Designing a minibinder for a Haemaphysalis longicornis esterase domain

A histidine sits on a strand of the target, with a leucine-rich loop and a helix bearing an aromatic side chain nearby. The target is the SGNH hydrolase-type esterase domain-containing protein of Haemaphysalis longicornis, and the binder is a 64-residue, three-helix miniprotein whose first helix lies across this histidine. All complexes here are computer models, and the binding outcomes are predictions drawn from them, not measurements.

Target sequence: MSAACASSRLIWKFPSQAPTCAIVGYSETKFLNKNFDPSSPHSPVLITLPGAGIRNVVNLLDFVPRGVTKLILHVGKNDVANTKFQDAKERYSNLLQHIAKERPDVQATFVNLLLPRLPNRRRNPYDCPAPARFNREAHAFNCLLV

Starting binder: MDNDALDILQTIAAALNFSDLFTKEQLEKMKKDIIKEFEFDEEEAEEFSKLFDETIEDVKKRIQ

The predicted pose of the binder on its target:
């Protein structure tokens, strides 16, 4: 496994063969690392930056191997949570244009759909705000991407 | 529900966009491991399990 050279935050998880698939963006790898079979030809490379938003992907593309033909953009949650919906939409459009320009060899690009946030019920219910605005905007964001 | 658990599920879903990387048994194991790690009570576990299953099904529909 090759370590990323520019940032200690990049994680490569890939098969024993040259990867054809990549997941780029924010990624929680805790349980996933245990379950990737690195010998599978379908295992993606993971190229991640903690806390990544849509605009961060521009810099992560440099680490996507040349053999990759399918790309999953695993971003959008932080953008929807922290900016106006129209700004998140525009960031996504700009990212797709950038990818088309810089990696025309990538045959398919997918954006991973956002999941709703649910109340965080713990022994202390004070930690459980209701994020209705996020859920409406995440749903709207997903509708634009599909 | 803990936002970290939802982020893990979203990452699993991202991986599945490429192919059937995980067997049905592996997916069930991941679901149960998450429920255990986050110490979900019965209601949270049921809610997460439903969301997990729906998410995986939605991805499979998109790649067919």
């Amino acid at each position: 496994m090759s370590a990323a050279c520019a940032s200690s935050r990049l994680i490569w998880k890939f098969p024993s063969q040259a990867p054809t698939c990549a997941i780029v963006g924010y990624s929680e790898t805790k349980f996933l690392n245990k379950n990737f079979d690195p010998s599978s030809p379908h295992s993606p490379v993971l190229i991640t930056l903690p806390g990544a938003g849509i605009r961060n992907v521009v810099n992560l593309l440099d680490f996507v191997p040349r053999g990759v033909t399918k790309l999953i953009l695993h971003v959008g949650k932080n953008d929807v949570a922290n900016t106006k919906f129209q700004d998140a939409k525009e960031r996504y459009s700009n990212l797709l244009q950038h990818i088309a320009k810089e990696r025309p060899d990538v045959q398919a690009t997918f954006v991973n759909l956002l999941l709703p946030r649910l109340p965080n019920r713990r022994r202390n219910p004070y930690d459980c705000p209701a994020p209705a605005r996020f859920n409406r905007e995440a749903h709207a964001f997903n509708c634009l991407l599909v | 529900m803990d936002n970290d658990a939802l982020d893990i599920l979203q990452t699993i879903a991202a991986a599945l966009n490429f192919s059937d990387l995980f067997t049905k048994e592996q997916l069930e194991k991941m679901k149960k491991d998450i429920i255990k790690e986050f110490e979900f009570d019965e209601e949270e576990a049921e809610e997460f399990s439903k969301l997990f299953d729906e998410t995986i099904e939605d991805v499979k529909k998109r790649i067919q």

Each step mutates the parent sequence, meaning the best design so far. Mutations are always in the binder.

Q: Is predicted binding to the target worse or better with Asn3→Met/Glu37→Lys?

A: Much worse. No reliable complex emerges, so the parent sequence stays. Asn3 in the first helix only grazes target Arg117, while Glu37 in the second pairs with target Lys30 and rests on target Phe31. Facing one lysine with another plausibly causes repulsion, but this step cannot separate the two mutations.

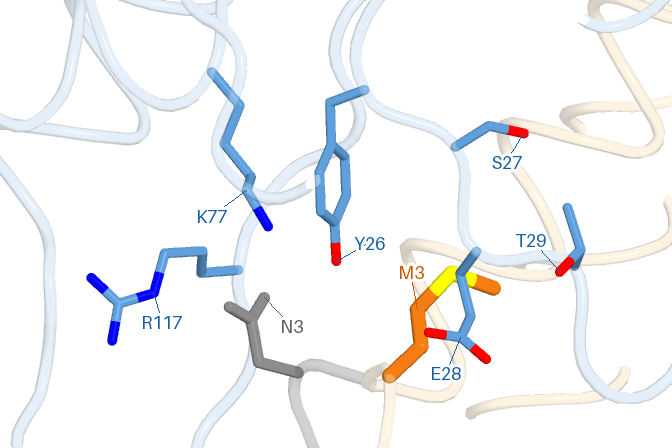
Asn3→Met overlaid on the parent's pose near target Lys77 and Arg117, with the old side chain gray, the new one orange and target residues blue. Throughout, dashed lines are the polar contacts of just the one model drawn; a bond that most other predictions lack is treated as absent in the text.

Q: Would Leu6→Ile/Gln10→Glu strengthen the binder's modeled grip?

A: Yes, it strengthens predicted binding, and both mutations are carried forward. In the first helix, Ile6 retains contact with target Arg117 and adds target Leu115. Glu10 gives up the glutamine's hydrogen bonds with target Asn112 and Leu113 for bonds to target Tyr26, His74 and the Leu115 backbone, plus a salt bridge to Arg117. A carboxylate seems suited to this cluster of hydrogen-bond donors, though Ile6 may share the credit.

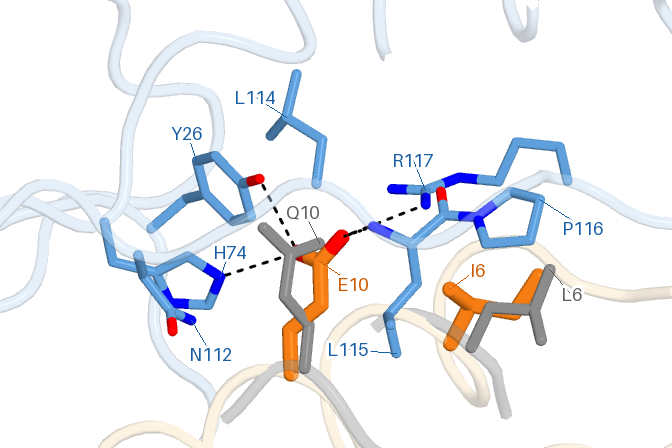
Gln10→Glu and Leu6→Ile beside target Tyr26, His74, Leu115 and Arg117.

Q: True or false: relative to the parent sequence, Asn3→Asp/Asp33→Trp is predicted to favor binding.

A: False; it is expected to disfavor binding heavily. In the parent, Asn3 touches target Arg117, and Asp33 of the second helix touches target Phe31. The variant cannot be placed with confidence, so crowding by the large tryptophan is only a guess.

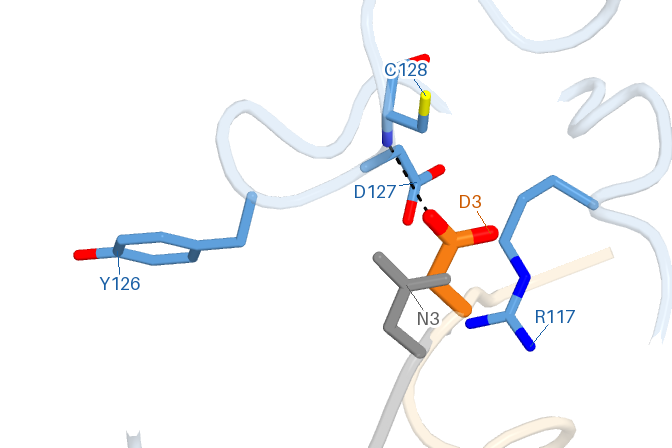
Asn3→Asp near target Arg117 and Asp127.

Q: Is computed binding worse or better with Glu10→Asp/Glu47→Arg?

A: Far worse, with no dependable binding arrangement. Aspartate keeps the charge but is one carbon shorter and may fall short of target Tyr26 and His74. In the third helix, Arg47 puts a positive charge where glutamate forms a salt bridge with target Arg121. Either could be responsible.

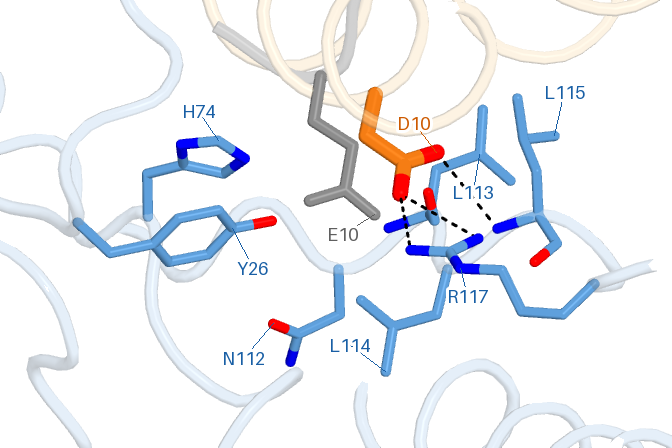
Glu10→Asp among target Tyr26, His74, Leu115 and Arg117.

Q: Would Thr11→Ser/Lys29→Tyr tighten the predicted hold on the target?

A: Yes, modeled binding improves, and this becomes the parent sequence. Ser11 keeps the threonine's hydrogen bond to the backbone of target Glu28 but, lacking the methyl group, no longer reaches target Leu32. In the second helix, Tyr29 brushes target Asn35, whereas the lysine has no lasting partner. Binder Asp33 also gains a salt bridge to target Lys34, and binder Glu10 meets target Leu114, so the benefit may be partly indirect.

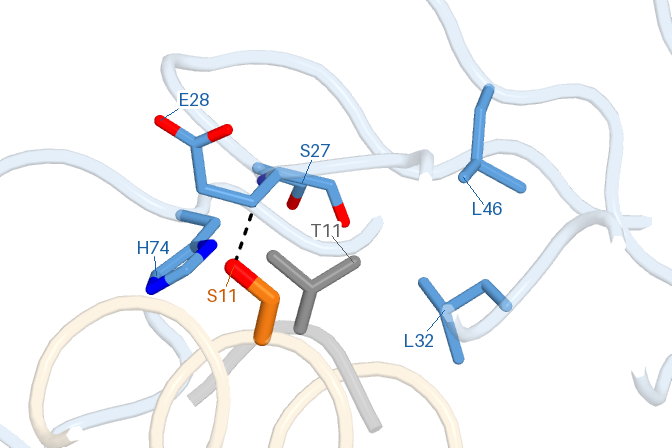
Thr11→Ser beside target Ser27, Glu28 and Leu32.

Q: True or false: Ile8→Ser/Asp58→Ile would favor binding in the model.

A: False; predicted binding is about the same, and the parent stays. Ser8 trades the isoleucine's packing against target Glu28 for a hydrogen bond and still touches target Phe31. Position 58, in the third helix, only skims target Leu113 either way. Binder Phe38 gains contact with Phe31 while binder Val59 and Arg62 leave Leu113, so gains and losses may cancel.

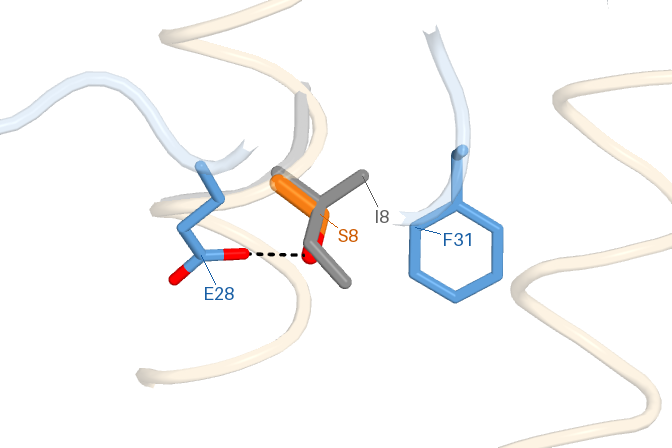
Ile8→Ser next to target Glu28 and Phe31.

Q: Is expected binding worse or better with Glu10→Ala/Phe18→Trp?

A: Worse by a wide margin. Alanine cannot make the glutamate's side-chain bonds to target Tyr26, His74 and Leu115. Phe18, at the end of the first helix, nestles among target Cys21, Ile23, Pro44, Lys70 and Ile72, while tryptophan keeps only Lys70, perhaps because it is too large. Polar and nonpolar contacts are lost together.

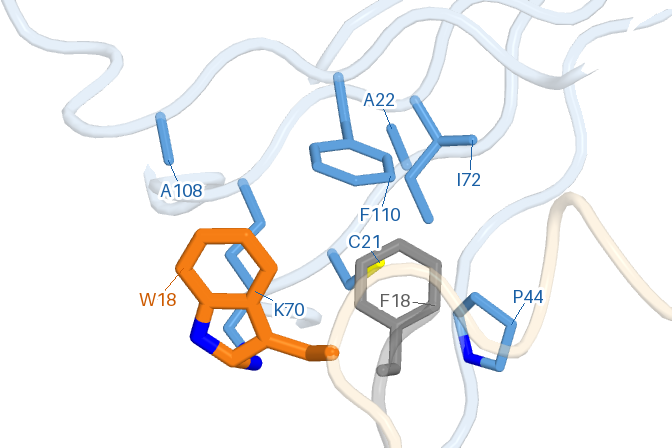
Phe18→Trp near target Cys21, Pro44, Lys70 and Ile72.

Q: Would Ala15→Asp/Arg62→Gln strengthen the computed grip?

A: No, it greatly weakens predicted binding and leaves the binder's position uncertain. Ala15 lies against target Leu32, an oily setting that probably suits a charge poorly. Arg62, late in the third helix, touches target Leu113 and bonds to the backbone of target Asn112, which the shorter glutamine may not reach.

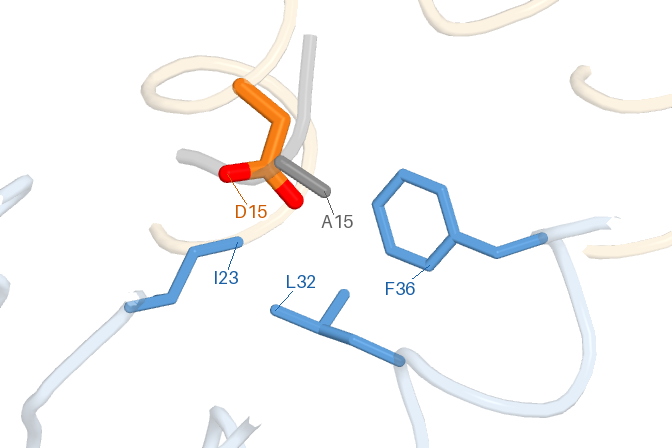
Ala15→Asp facing target Ile23, Leu32 and Phe36.

Q: True or false: Tyr29→His/Phe40→Val is expected to improve binding over the parent sequence.

A: False; the prediction is far worse, with no convincing complex. Tyr29 has only glancing contact with target Asn35, as does loop residue Phe40 with target Arg122. These contacts do not explain so large a loss.

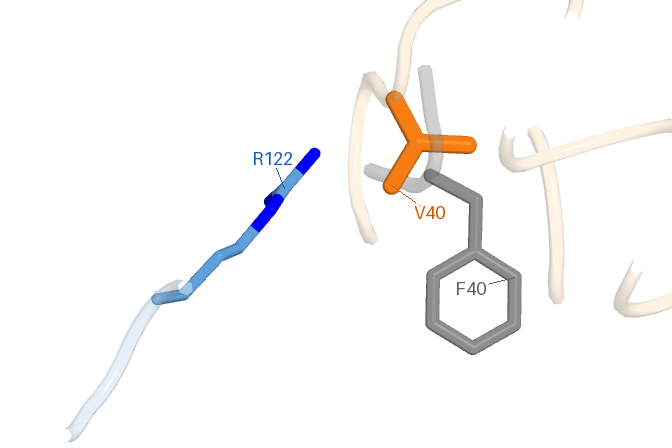
Phe40→Val overlaid on the parent's pose near target Arg122.

Q: Is modeled binding worse or better with Ile8→Asn/Phe18→Thr?

A: Much worse, and the binder finds no trustworthy placement. Ile8 normally leans on target Glu28 and Phe31, and Phe18 covers the patch around target Ile23 and Ile72. Both replacements are polar, which may be a poor match for these largely nonpolar contacts.

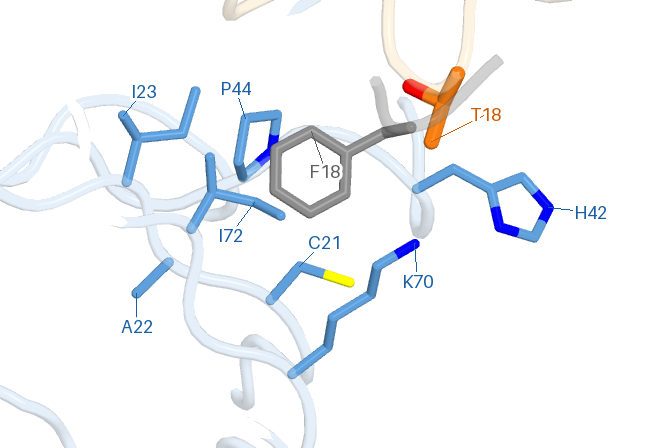
Phe18→Thr overlaid on the parent's pose among target Ile23, Pro44 and Ile72.

Q: Would Met1→Arg/Glu10→Arg give a firmer predicted grip?

A: No, a far weaker one, with no well-defined complex. Met1 rests on target Leu118 and pairs backbone to backbone with target Pro119. At position 10, a long positive donor replaces the acceptor that bonds to target Tyr26, His74 and Leu115. That mismatch is a likely cause, though Arg1 may contribute.

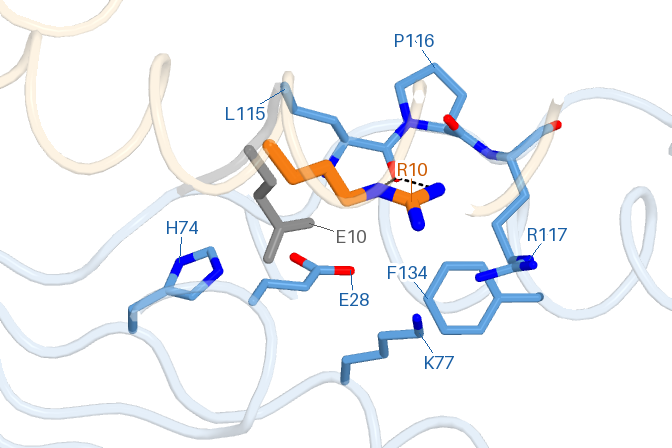
Glu10→Arg near target His74, Lys77 and Arg117.

Q: True or false: Phe18→Glu/Arg62→Lys would favor computed binding.

A: False; it strongly disfavors binding in the model. Glu18 retains target Lys70 but abandons the phenylalanine's nonpolar partners. Lys62 preserves the arginine's charge yet loses its bond to the backbone of target Asn112 and hardly reaches target Leu113, suggesting that charge alone does not reproduce those contacts.

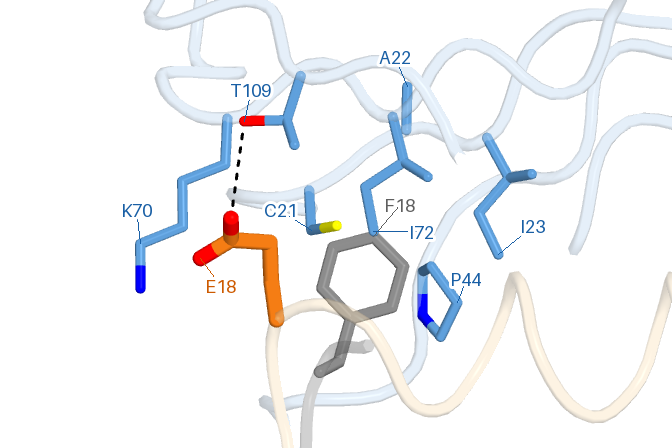
Phe18→Glu beside target Ile23, Pro44, Lys70 and Ile72.

Q: Is predicted binding worse or better with Glu10→Gln/Ser11→Thr?

A: Far worse. Both mutations restore starting residues. Gln10 bonds to target Tyr26 and the target's leucine-rich loop, but not to target His74. Thr11 takes up a bond to that histidine and drops the serine's bond to the target Glu28 backbone. Hydrogen bonds remain plentiful, so their placement or the lost charge may matter more than their number.

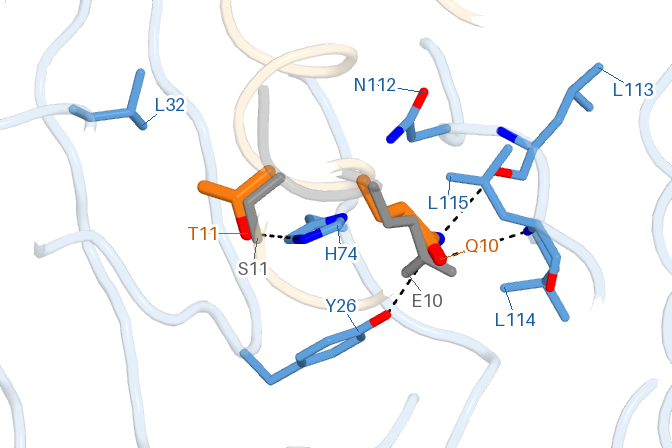
Glu10→Gln and Ser11→Thr near target Tyr26, Leu32, His74 and Leu115.

Q: Would Asn17→Met/Phe18→Ala strengthen the modeled hold?

A: Yes, predicted binding strengthens, and both join the parent sequence. Where Asn17 touches target Val111, Met17 spreads over target Ile72, Asn112 and Leu113, and its backbone bonds to target Lys70. Ala18 keeps just target Ile23 and Pro44. The flexible methionine appears to take over part of the ring's job, while alanine stays nonpolar and may leave it room.

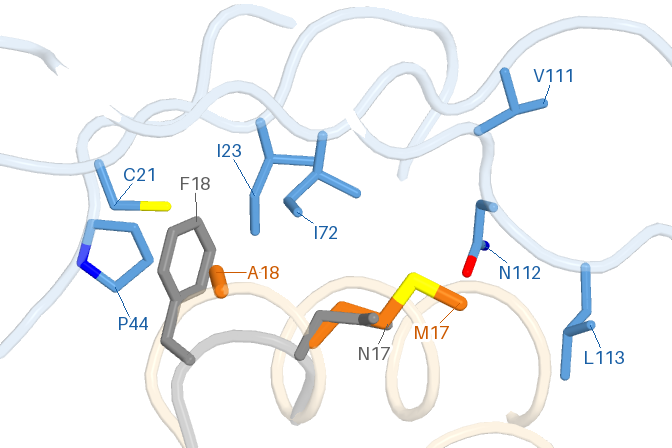
Phe18→Ala and Asn17→Met among target Ile23, Pro44, Ile72 and Leu113.

Q: True or false: relative to the parent sequence, Phe22→His/Glu37→Asp is predicted to help binding.

A: False; it is expected to hinder binding. Loop residue Phe22 lies against target Phe36, whereas the more polar histidine merely grazes target Asn35. Asp37 loses both the glutamate's salt bridge to target Lys30 and its contact with target Phe31, probably for lack of reach.

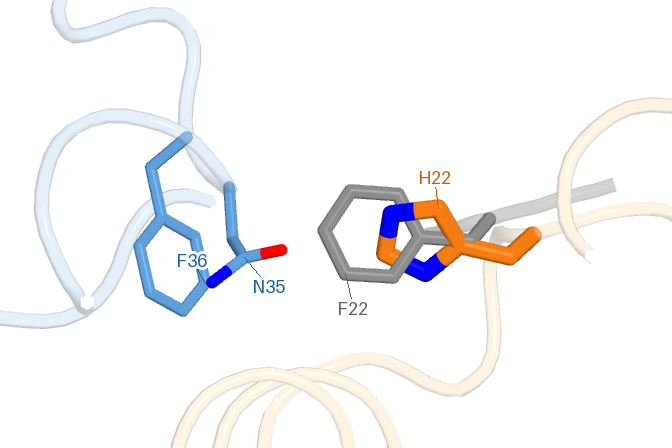
Phe22→His near target Asn35 and Phe36.

Q: Is computed binding worse or better with Leu21→Ile/Arg62→Met?

A: Much worse. Ile21 keeps the leucine's loop contacts with target Phe36 and His42. In this parent, Arg62 lies on target Phe110 and Val146 and bonds to the backbones of target Val111, Asn142 and Leu145. Methionine cannot donate those bonds and touches only target Leu113. That is the likelier cause, although it is not tested alone.

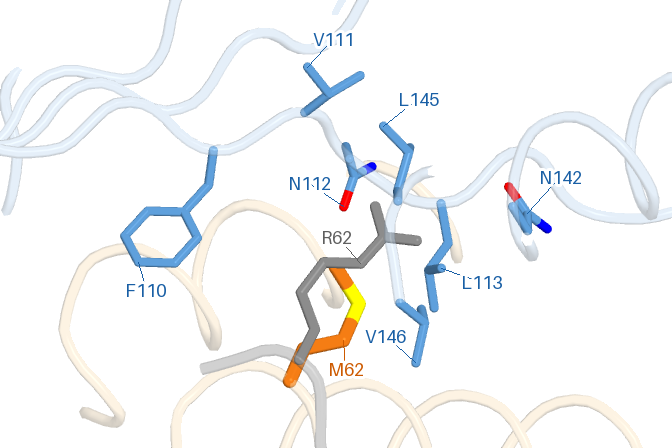
Arg62→Met among target Phe110, Val111, Leu113, Asn142 and Leu145.

Q: Would Ala18→Phe/Ile63→Ala reinforce the predicted grip?

A: No, modeled binding weakens sharply. The restored ring reaches target Cys21, Pro44 and Ile72, but binder Met17 loses its bond to target Lys70 and its contact with target Asn112, hinting that the two large neighbors compete. Near the binder's end, Ala63 also gives up the isoleucine's nonpolar contact with target Phe110.

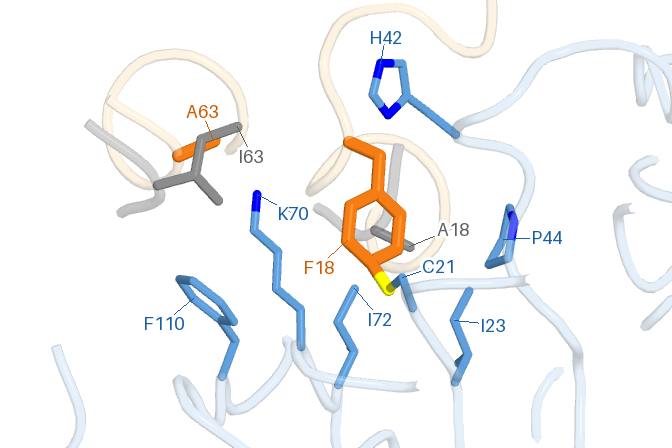
Ala18→Phe and Ile63→Ala with target Cys21, Pro44, Ile72 and Phe110.

Q: True or false: Met1→Leu/Asp33→Tyr would favor binding in the model.

A: False; predicted binding is far poorer. Leu1 preserves the methionine's contacts with target Leu118 and Pro119, though nearby binder Asn3 lets go of target Arg117 and Leu118. Tyr33 still touches target Phe31 but, being neutral, loses the salt bridge to target Lys34. Either loss may matter.

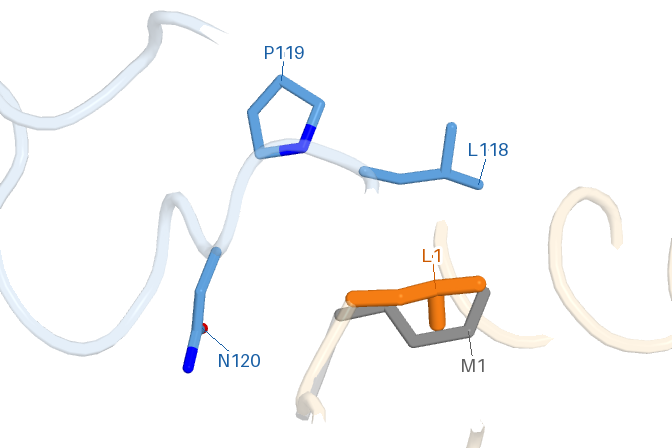
Met1→Leu beside target Leu118, Pro119 and Asn120.

Q: Is expected binding worse or better with Ser11→Trp/Ala15→Ile?

A: Worse, so the parent stays. Ile15 meets target Leu32 and Phe36, just as alanine does. Trp11 touches much more than serine, including target Ile23, Leu32 and Thr48, and bonds to target His74 and the Ser27 backbone. However, the bond to the target Glu28 backbone disappears, as does binder Glu10's bond to His74. The added bulk seems to disturb a better polar arrangement.

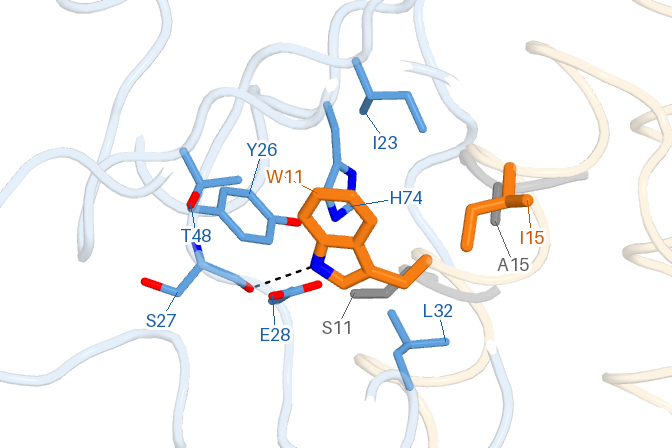
Ser11→Trp and Ala15→Ile near target Ile23, Ser27, Glu28, Leu32 and His74.

The best design overall carries Leu6→Ile/Gln10→Glu/Thr11→Ser/Asn17→Met/Phe18→Ala/Lys29→Tyr. It is predicted to bind far better than the starting binder, and its interface is modeled with confidence.

Final binder: MDNDAIDILESIAAALMASDLFTKEQLEYMKKDIIKEFEFDEEEAEEFSKLFDETIEDVKKRIQ

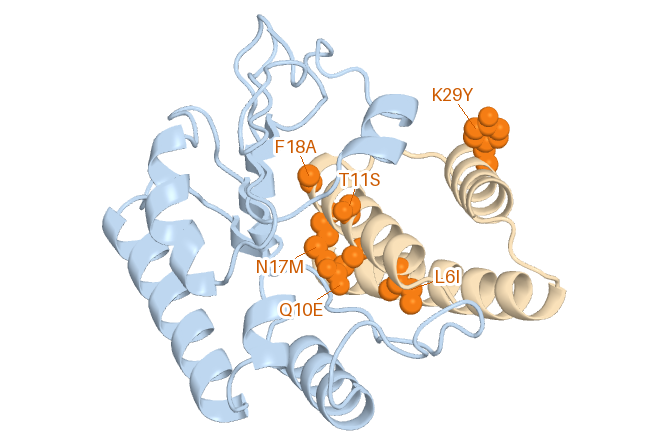
The whole final complex, with the target pale blue, the binder pale orange and side chains that differ from the start as orange spheres.

Because the mutations come in pairs, preferences at single positions are inferences. At the center, the predictions favor glutamate at binder position 10, bonding to target Tyr26, His74 and the Leu115 backbone, beside a small serine at 11. They favor nonpolar residues around this pair: isoleucine at 6 against target Leu115, alanine at 15 against target Leu32 and Phe36, and methionine at 17 together with alanine at 18 over target Ile72 and Ile23.

At the edges, they favor keeping binder Phe22 on target Phe36, binder Ile63 on target Phe110, the binder's acidic Asp33 and Glu37 opposite target Lys34 and Lys30, and binder Arg62 as a donor to the target backbone. They argue against shortening, neutralizing or reversing the charge of Glu10, adding bulk at 11, placing polar or charged groups at 15 or 18, and giving up the salt bridges or the arginine's hydrogen bonds at the rim.